# Reading an antibody interface with a bacterial cupin protein

The starting design is an antibody Fv whose heavy chain (HC) and light chain (LC) sit against the strands, loops and a short helix of its target, a bacterial cupin domain-containing protein. All structures and binding effects here are computed, not measured.

Target: MGSRFVMKDEVETTSFDWGTAGMRGAPTSTGCESYVVMDVELAPGFAHAFHKHPEQDEMIIVKQGRIVQWLDDDKAELGPGDSVHIDRDVVHGSYNDFDEPAHLQVVLAPAHGEGGYTAVDVSAEDPWASKR

Starting design: VH: EVQLVESGGGLVQPGRSLRLSCTASGFTFSDYWMDWVRQAPGKGLEWVAEIKSKSYNYHTEYAESVKGRFTISRDDSKSIVYLQMNSLRTEDTALYYCTREINLDGFFAVFRGLEVWGKGTTVTVSS VL: DIQMTQSPSSVSASVGDRVTITCRASQSVYMLLNWYQQKPGKAPKLLIYKASTLQSGVPSRFSGSGSGTDFTLTISSLQPEDFASYFCQQTDEYPWTFGGGTKVEME

Modelled complex:
């Protein structure tokens, strides 16, 4: 616990079929409960489909590649340097509809749930099932 | 061997109903989203309807031209997808294809495509 | 609805020719674009999905490119079995929509 440097090579990443995730800052790594910072790689053709975080605000920052970002019933293409702010309990989804990996930095505040992160999948519910 | 076999087409008068069936074999039917696509004589392709899997609450979507008249449904125990066509019009005359989408295994896959097609069943609506 | 405009509507070509077919969407569909081949009297066959990915078993003479609104299907050296109609399809927004088709005919 306490103030510390976190070098990029110190962030442990886990590989999945959809890409990778690394916890840059979380209760379990830095001791911080005010926010979580995740490094996320979305492989081409993969997504975090429509979901929400009931107790956490979120910002997603695109570092490399592109995504189609949904925010409720709106969407936009986000490229390097673009971001989206998402109030808690607002449905959203991040879709790599392109042919290169997308590298995202994700901030959630406050830390909540196991590992500091909680998501509720709504992709099978109306109206979001009608969008993707 | 993956197969989709349509049946139930025929000649009917405007205003009547038909029910198409598509029997699937050679794959785990309940895992896949299924569509109907039609092709009028000498014309291009028109997407008609989609039905999702049980994990997506069997959610359905329809083309505007058939909404309110056609109903897609499925019976996973029999591996059959249906298209109930009510209030048929002459412009519904077409060859109707049953299709299987690319497997969306897991909620992270996003690319869609009509991977497997049946041979189709002909519906002719005329007076 | 997203309208898909294909051109040309038909092309006369010989075996060995390079054939290029274009598809334009009325709004960006990103890379959510498929290509289908339909031979006379047969069901359509998926050739390409996500704009440029060849479906399993599709010969490498077929290629797809594009993103956003403008897409291209190329047959690098036309073979006798390639005389068919070709359709693009967007899967960005319901309803899924197809282009009007391009018939590739023997010259």
């Amino acid at each position: 616990m306490g103030s510390r440097f976190v070098m990029k090579d110190e962030v442990e990443t886990t590989s999945f079929d959809w890409g990778t995730a690394g916890m840059r800052g979380a209760p379990t790594s830095t001791g911080c409960e005010s926010y979580v910072v995740m490094d996320v790689e979305l492989a081409p053709g993969f997504a975090h489909a429509f979901h929400k975080h009931p107790e956490q605000d979120e910002m997603i920052i695109v570092k490399q590649g592109r995504i189609v970002q949904w925010l409720d019933d709106d969407k936009a293409e986000l490229g390097p340097g673009d971001s989206v702010h998402i109030d808690r309990d607002v449905v959203h989804g991040s879709y790599n509809d392109f042919d290169e990996p997308a590298h995202l930095q994700v901030v959630l505040a406050p830390a909540h749930g196991e590992g500091g992160y909680t998501a509720v999948d709504v992709s099978a519910e109306d109206p979001w099932a009608s969008k993707r | 061997e993956v197969q989709l076999v349509e049946s139930g087409g025929g000649l009917v008068q405007p205003g009547r109903s038909l029910r198409l069936s598509c029997t699937a074999s050679g794959f785990t039917f309940s895992d896949y989203w299924m569509d109907w696509v039609r092709q009028a004589p000498g014309k291009g392709l028109e997407w008609v309807a989609e039905i999702k899997s049980k994990s997506y609450n069997y959610h359905t979507e329809y083309a505007e031209s058939v909404k309110g008249r056609f109903t897609i449904s499925r019976d996973d125990s029999k591996s059959i997808v249906y298209l109930q066509m009510n209030s048929l019009r002459t412009e519904d005359t077409a060859l109707y294809y049953c299709t299987r989408e690319i497997n969306l295994d897991g909620f992270f896959a996003v690319f869609r495509g009509l991977e497997v097609w049946g041979k189709g069943t002909t519906v002719t609506v005329s007076s | 609805d997203i309208q898909m405009t294909q051109s040309p509507s038909s092309v006369s070509a010989s075996v060995g020719d390079r054939v290029t077919i274009t598809c334009r969407a009325s709004q960006s569909v990103y890379m959510l674009l498929n290509w289908y081949q339909q031979k006379p009297g047969k069901a359509p066959k998926l050739l390409i999905y996500k704009a440029s990915t060849l479906q399993s078993g599709v010969p490498s003479r077929f290629s797809g490119s594009g993103s956003g609104t403008d897409f291209t299907l190329t047959i690098s050296s036309l073979q006798p079995e390639d005389f068919a109609s070709y359709f693009c399809q967007q899967t960005d927004e319901y309803p899924w929509t197809f282009g009007g088709g391009t018939k590739v005919e023997m010259e």

Numbering runs sequentially along each chain, not by an antibody scheme. The third HC loop pairs its backbone with target G45 and A47, while the second lies against target A124, A129 and S130. The first LC loop covers the area around target F98, and the third forms salt bridges with target K75. The baseline is the best design so far, initially this one.

## Trial 1

Would the variant with F to Y at HC position 108 bind more weakly than the baseline, or more strongly?

Prediction: More strongly, most likely. Both rings rest against target W18, A47 and H48, and the backbone hydrogen bond to A47 persists, although contact with target F46 drops away. The added hydroxyl may suit a partly exposed site, but no new contact explains the gain. The mutation is kept.

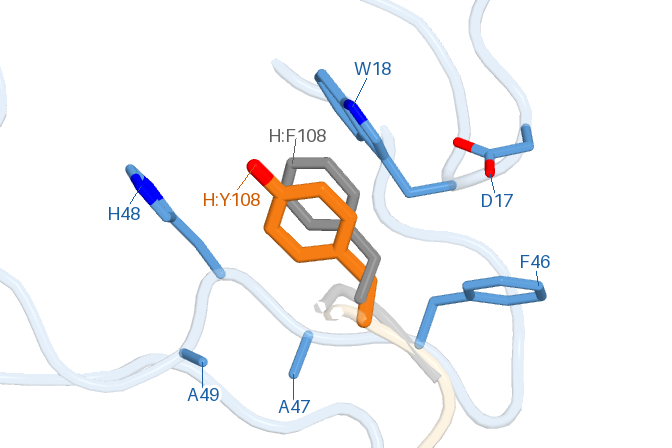
F to Y at HC position 108 (old side chain gray, new orange), with target residues in blue, including W18, F46, A47 and H48. In every panel, a dashed line is a polar contact in that particular model; a bond that most other predictions lack is treated as absent in the text.

## Trial 2

Does combining Y to R at HC position 56 with F to G at HC position 107 gain or lose affinity?

Prediction: It gains affinity in the model. HC Y56 lies against target A124, whereas arginine hydrogen-bonds to the backbone of target S123. HC position 107 makes no lasting contact either way. Elsewhere, HC F111 reaches target F98, and HC K52 loses its bond to the target R132 backbone. Neither mutation can be credited alone, and both carry forward.

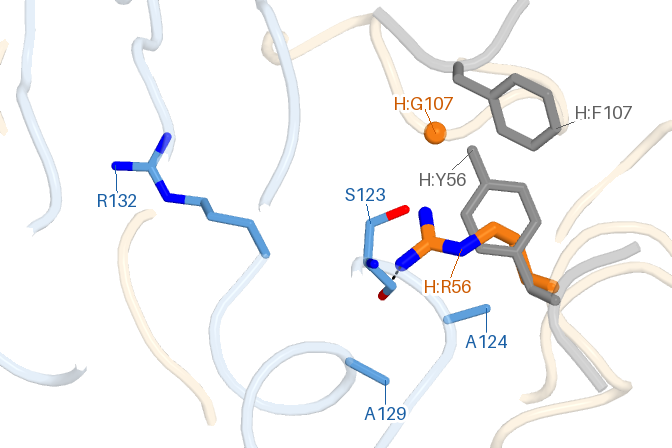
Y to R at HC position 56 and F to G at HC position 107, with target S123, A124, A129 and R132.

## Trial 3

Would the variant with M to G at LC position 31 bind better or worse?

Prediction: Worse than the baseline. Methionine, in the first LC loop, nestles against target F98 and D99, while glycine only grazes D97 and F98. Lost packing probably outweighs a new hydrogen bond from LC S52 to target D99. Methionine stays.

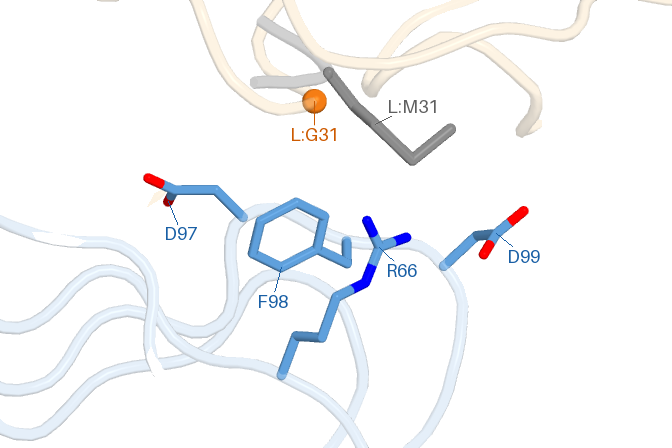
M to G at LC position 31, with target D97, F98 and D99.

## Trial 4

Would M to K at LC position 31 compromise the antibody's hold?

Prediction: Yes, probably severely. Lysine keeps contact with target F98 and adds a salt bridge to D99, but contacts elsewhere disappear, including a salt bridge between LC D92 and target R132. Partly burying a charge beside an aromatic ring may cost more than the new pairing returns. The baseline stands.

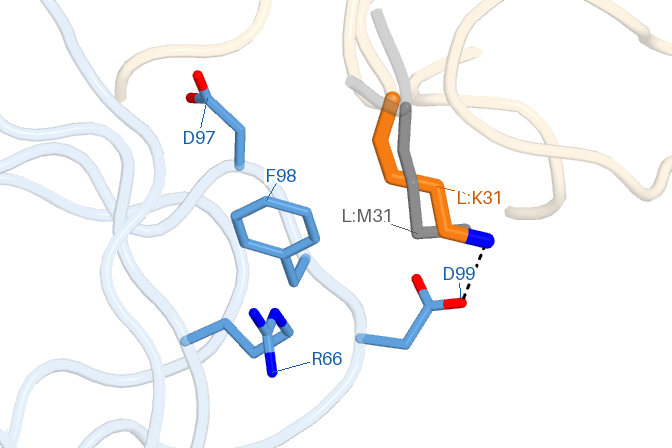
M to K at LC position 31, with target R66, F98 and D99.

## Trial 5

How does M to S at LC position 31 change binding?

Prediction: It is expected to erode binding. Serine merely brushes target D97 and F98, giving up methionine's fit against F98 and D99. Taken with glycine and lysine, this suggests that the site prefers both length and nonpolar character. The mutation is dropped.

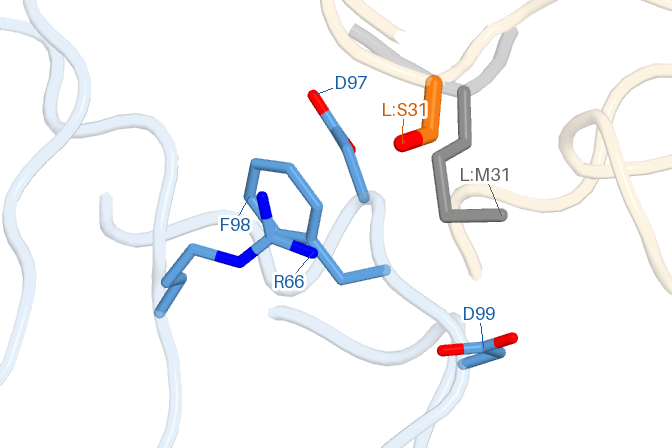
M to S at LC position 31, with target D97, F98 and D99.

## Trial 6

Does H to M at HC position 59, together with F to W at HC position 111, compromise recognition?

Prediction: Yes, modelled recognition suffers greatly. In the baseline, HC H59 hydrogen-bonds to target D126 and touches A129 and S130, while HC F111 meets target G45, D97 and F98. The variant cannot be placed reliably, so its contacts are unknown. A lost hydrogen bond, a bulkier ring or both could be responsible. Neither mutation is kept.

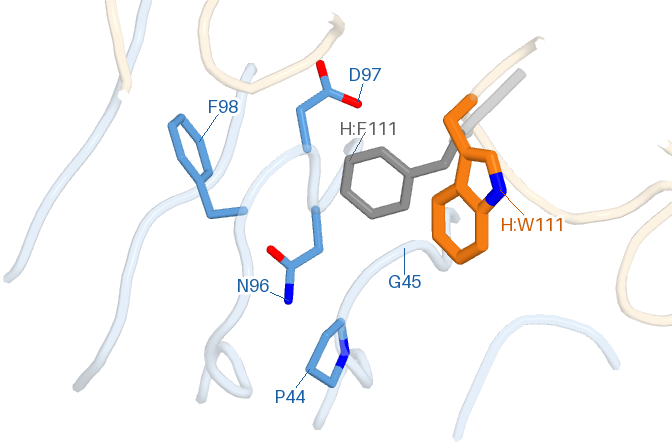
F to W at HC position 111, with target G45, D97 and F98.

## Trial 7

Would F to E at HC position 111 make binding weaker or stronger?

Prediction: Much stronger, most likely. Glutamate keeps the contact with target G45 and gives up those with D97 and F98. HC Y108 and A109 now meet target F46, and LC D92 loses both an unfavorable approach to the like-charged target D97 and its salt bridge to target R132.

The loop may settle better without the ring, although the contacts do not explain why an acid does so well near target D97. This variant becomes the baseline.

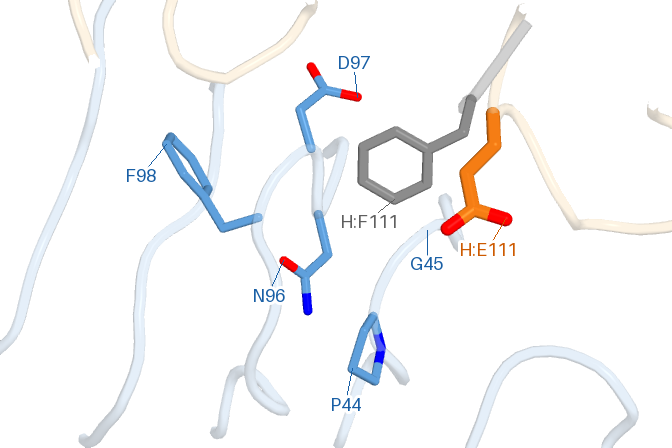
F to E at HC position 111, with target P44, G45, D97 and F98.

## Trial 8

Does the variant with Y to F at LC position 30 gain or lose affinity?

Prediction: It loses computed affinity. Both rings lie across target V68, K75, E77 and F98, so the contacts leave the loss unexplained. Tyrosine's hydroxyl may be better suited to this partly charged surface. Tyrosine stays.

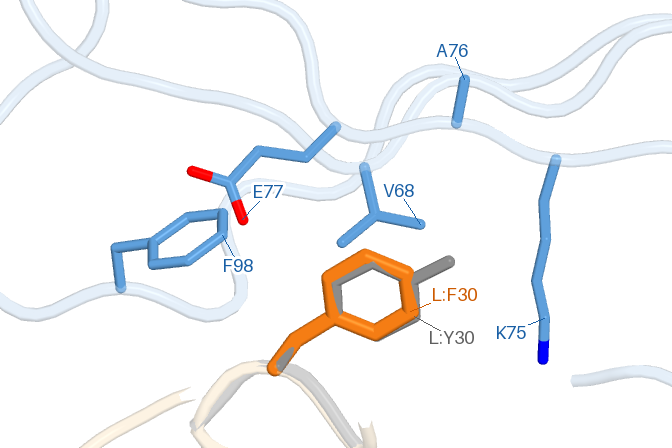
Y to F at LC position 30, with target V68, K75, E77 and F98.

## Trial 9

Would the variant with Y to M at LC position 30 bind better or worse?

Prediction: Far worse than the baseline. No dependable arrangement of the complex emerges, so any explanation is tentative. A flexible chain may be a poor substitute for the flat ring spanning target V68, K75, E77 and F98. The baseline is unchanged.

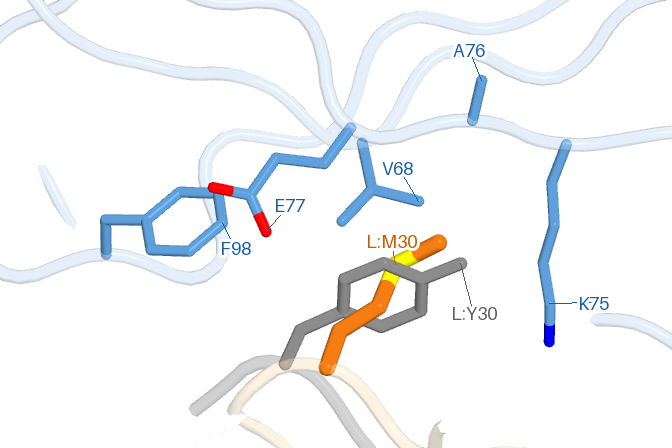
Y to M at LC position 30, with target V68, K75, E77 and F98.

## Trial 10

With HC E111 now in place, would M to G at LC position 31 compromise the hold?

Prediction: Yes, it probably would. Packing against target F98 and D99 again gives way to glancing contact with D97 and F98. LC K50 reaches target G45 and LC S52 bonds to target D99, apparently without making up the difference. Methionine is retained.

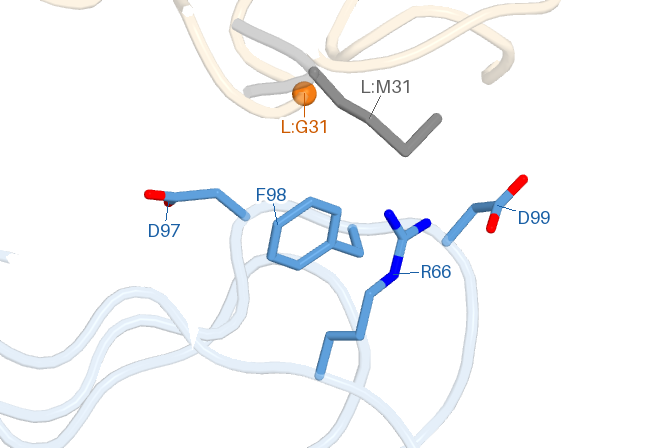
M to G at LC position 31, with target R66, D97, F98 and D99.

## Trial 11

How does N to G at HC position 57 change binding?

Prediction: It leaves modelled binding about as it is. In the baseline this second-loop asparagine only skims target A124, and glycine makes no persistent contact. There seems to be little to lose, and the baseline stands.

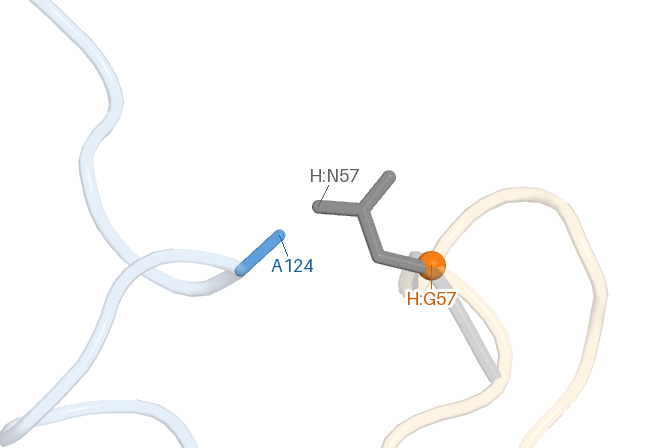
N to G at HC position 57, with target A124.

## Trial 12

Does N to I at HC position 57 compromise recognition?

Prediction: No, recognition should be essentially unaffected. Isoleucine, like asparagine, hardly reaches target A124, so its nonpolar surface probably finds little to bury. HC K52 loses its hydrogen bond to the target A129 backbone without evident cost. Asparagine stays.

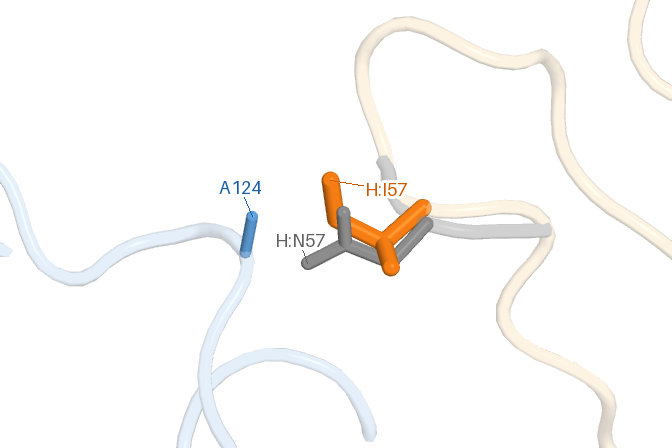
N to I at HC position 57, with target A124.

## Trial 13

Would R to W at HC position 56 make binding weaker or stronger?

Prediction: Probably neither; the two are roughly equal. Arginine hydrogen-bonds to the backbone of target S123 and R132, whereas tryptophan lies against S123, A124 and A129. HC K52 picks up a bond to the target R132 backbone. The new contacts plausibly offset those lost, and arginine remains.

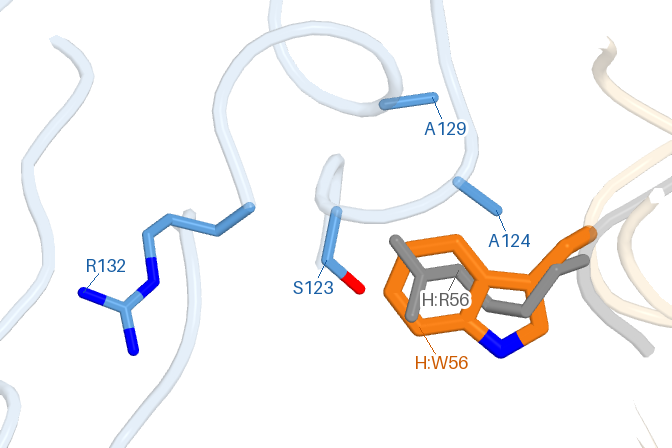
R to W at HC position 56, with target S123, A124, A129 and R132.

## Trial 14

Does the variant with K to W at LC position 50 gain or lose affinity?

Prediction: It loses a great deal of computed affinity. Lysine, in the second LC loop, lies along target D97 and F98 and hydrogen-bonds to the F98 backbone. Tryptophan meets target G45 and D97 instead, without that bond, and LC Y30 loses touch with target K75 and E77. The bulky ring may displace neighboring loops, and it removes a positive charge beside an acidic patch. Lysine stays.

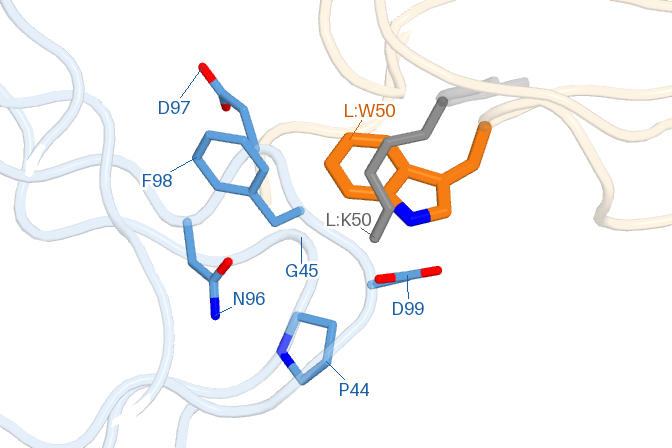
K to W at LC position 50, with target G45, D97, F98 and D99.

## The final design and what the target wants

The best design is the trial 7 variant, predicted to bind far better than the start. It carries four HC mutations: Y to R at position 56, F to G at 107, F to Y at 108 and F to E at 111.

Final design: VH: EVQLVESGGGLVQPGRSLRLSCTASGFTFSDYWMDWVRQAPGKGLEWVAEIKSKSRNYHTEYAESVKGRFTISRDDSKSIVYLQMNSLRTEDTALYYCTREINLDGGYAVERGLEVWGKGTTVTVSS VL: DIQMTQSPSSVSASVGDRVTITCRASQSVYMLLNWYQQKPGKAPKLLIYKASTLQSGVPSRFSGSGSGTDFTLTISSLQPEDFASYFCQQTDEYPWTFGGGTKVEME

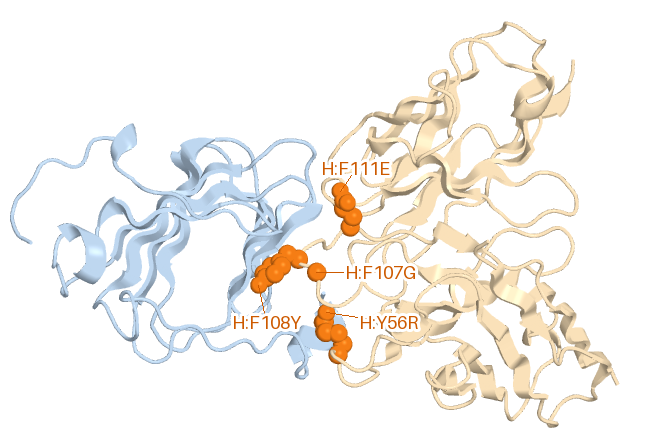
The final complex, with the target pale blue, the antibody pale orange and side chains that differ from the start as orange spheres.

The predictions favor a third HC loop in which Y108 and V110 make backbone hydrogen bonds to target A47 and G45 and pack around F46. Tyrosine is preferred to phenylalanine at HC 108, and glutamate is strongly preferred to it at HC 111. HC K52, H59 and E61 supply hydrogen bonds at target A129 and S130. Nearby, HC 56 accepts arginine or tryptophan, and HC 57 tolerates asparagine, glycine or isoleucine.

Around target F98, the predictions favor a hydroxyl-bearing ring at LC 30, a long nonpolar side chain at LC 31 and a slender, positively charged lysine at LC 50. The acidic LC D92 and E93 pair with target K75, though neither is varied here. The changes to avoid are phenylalanine or methionine at LC 30, small residues or lysine at LC 31, tryptophan at LC 50, and HC M59 combined with HC W111.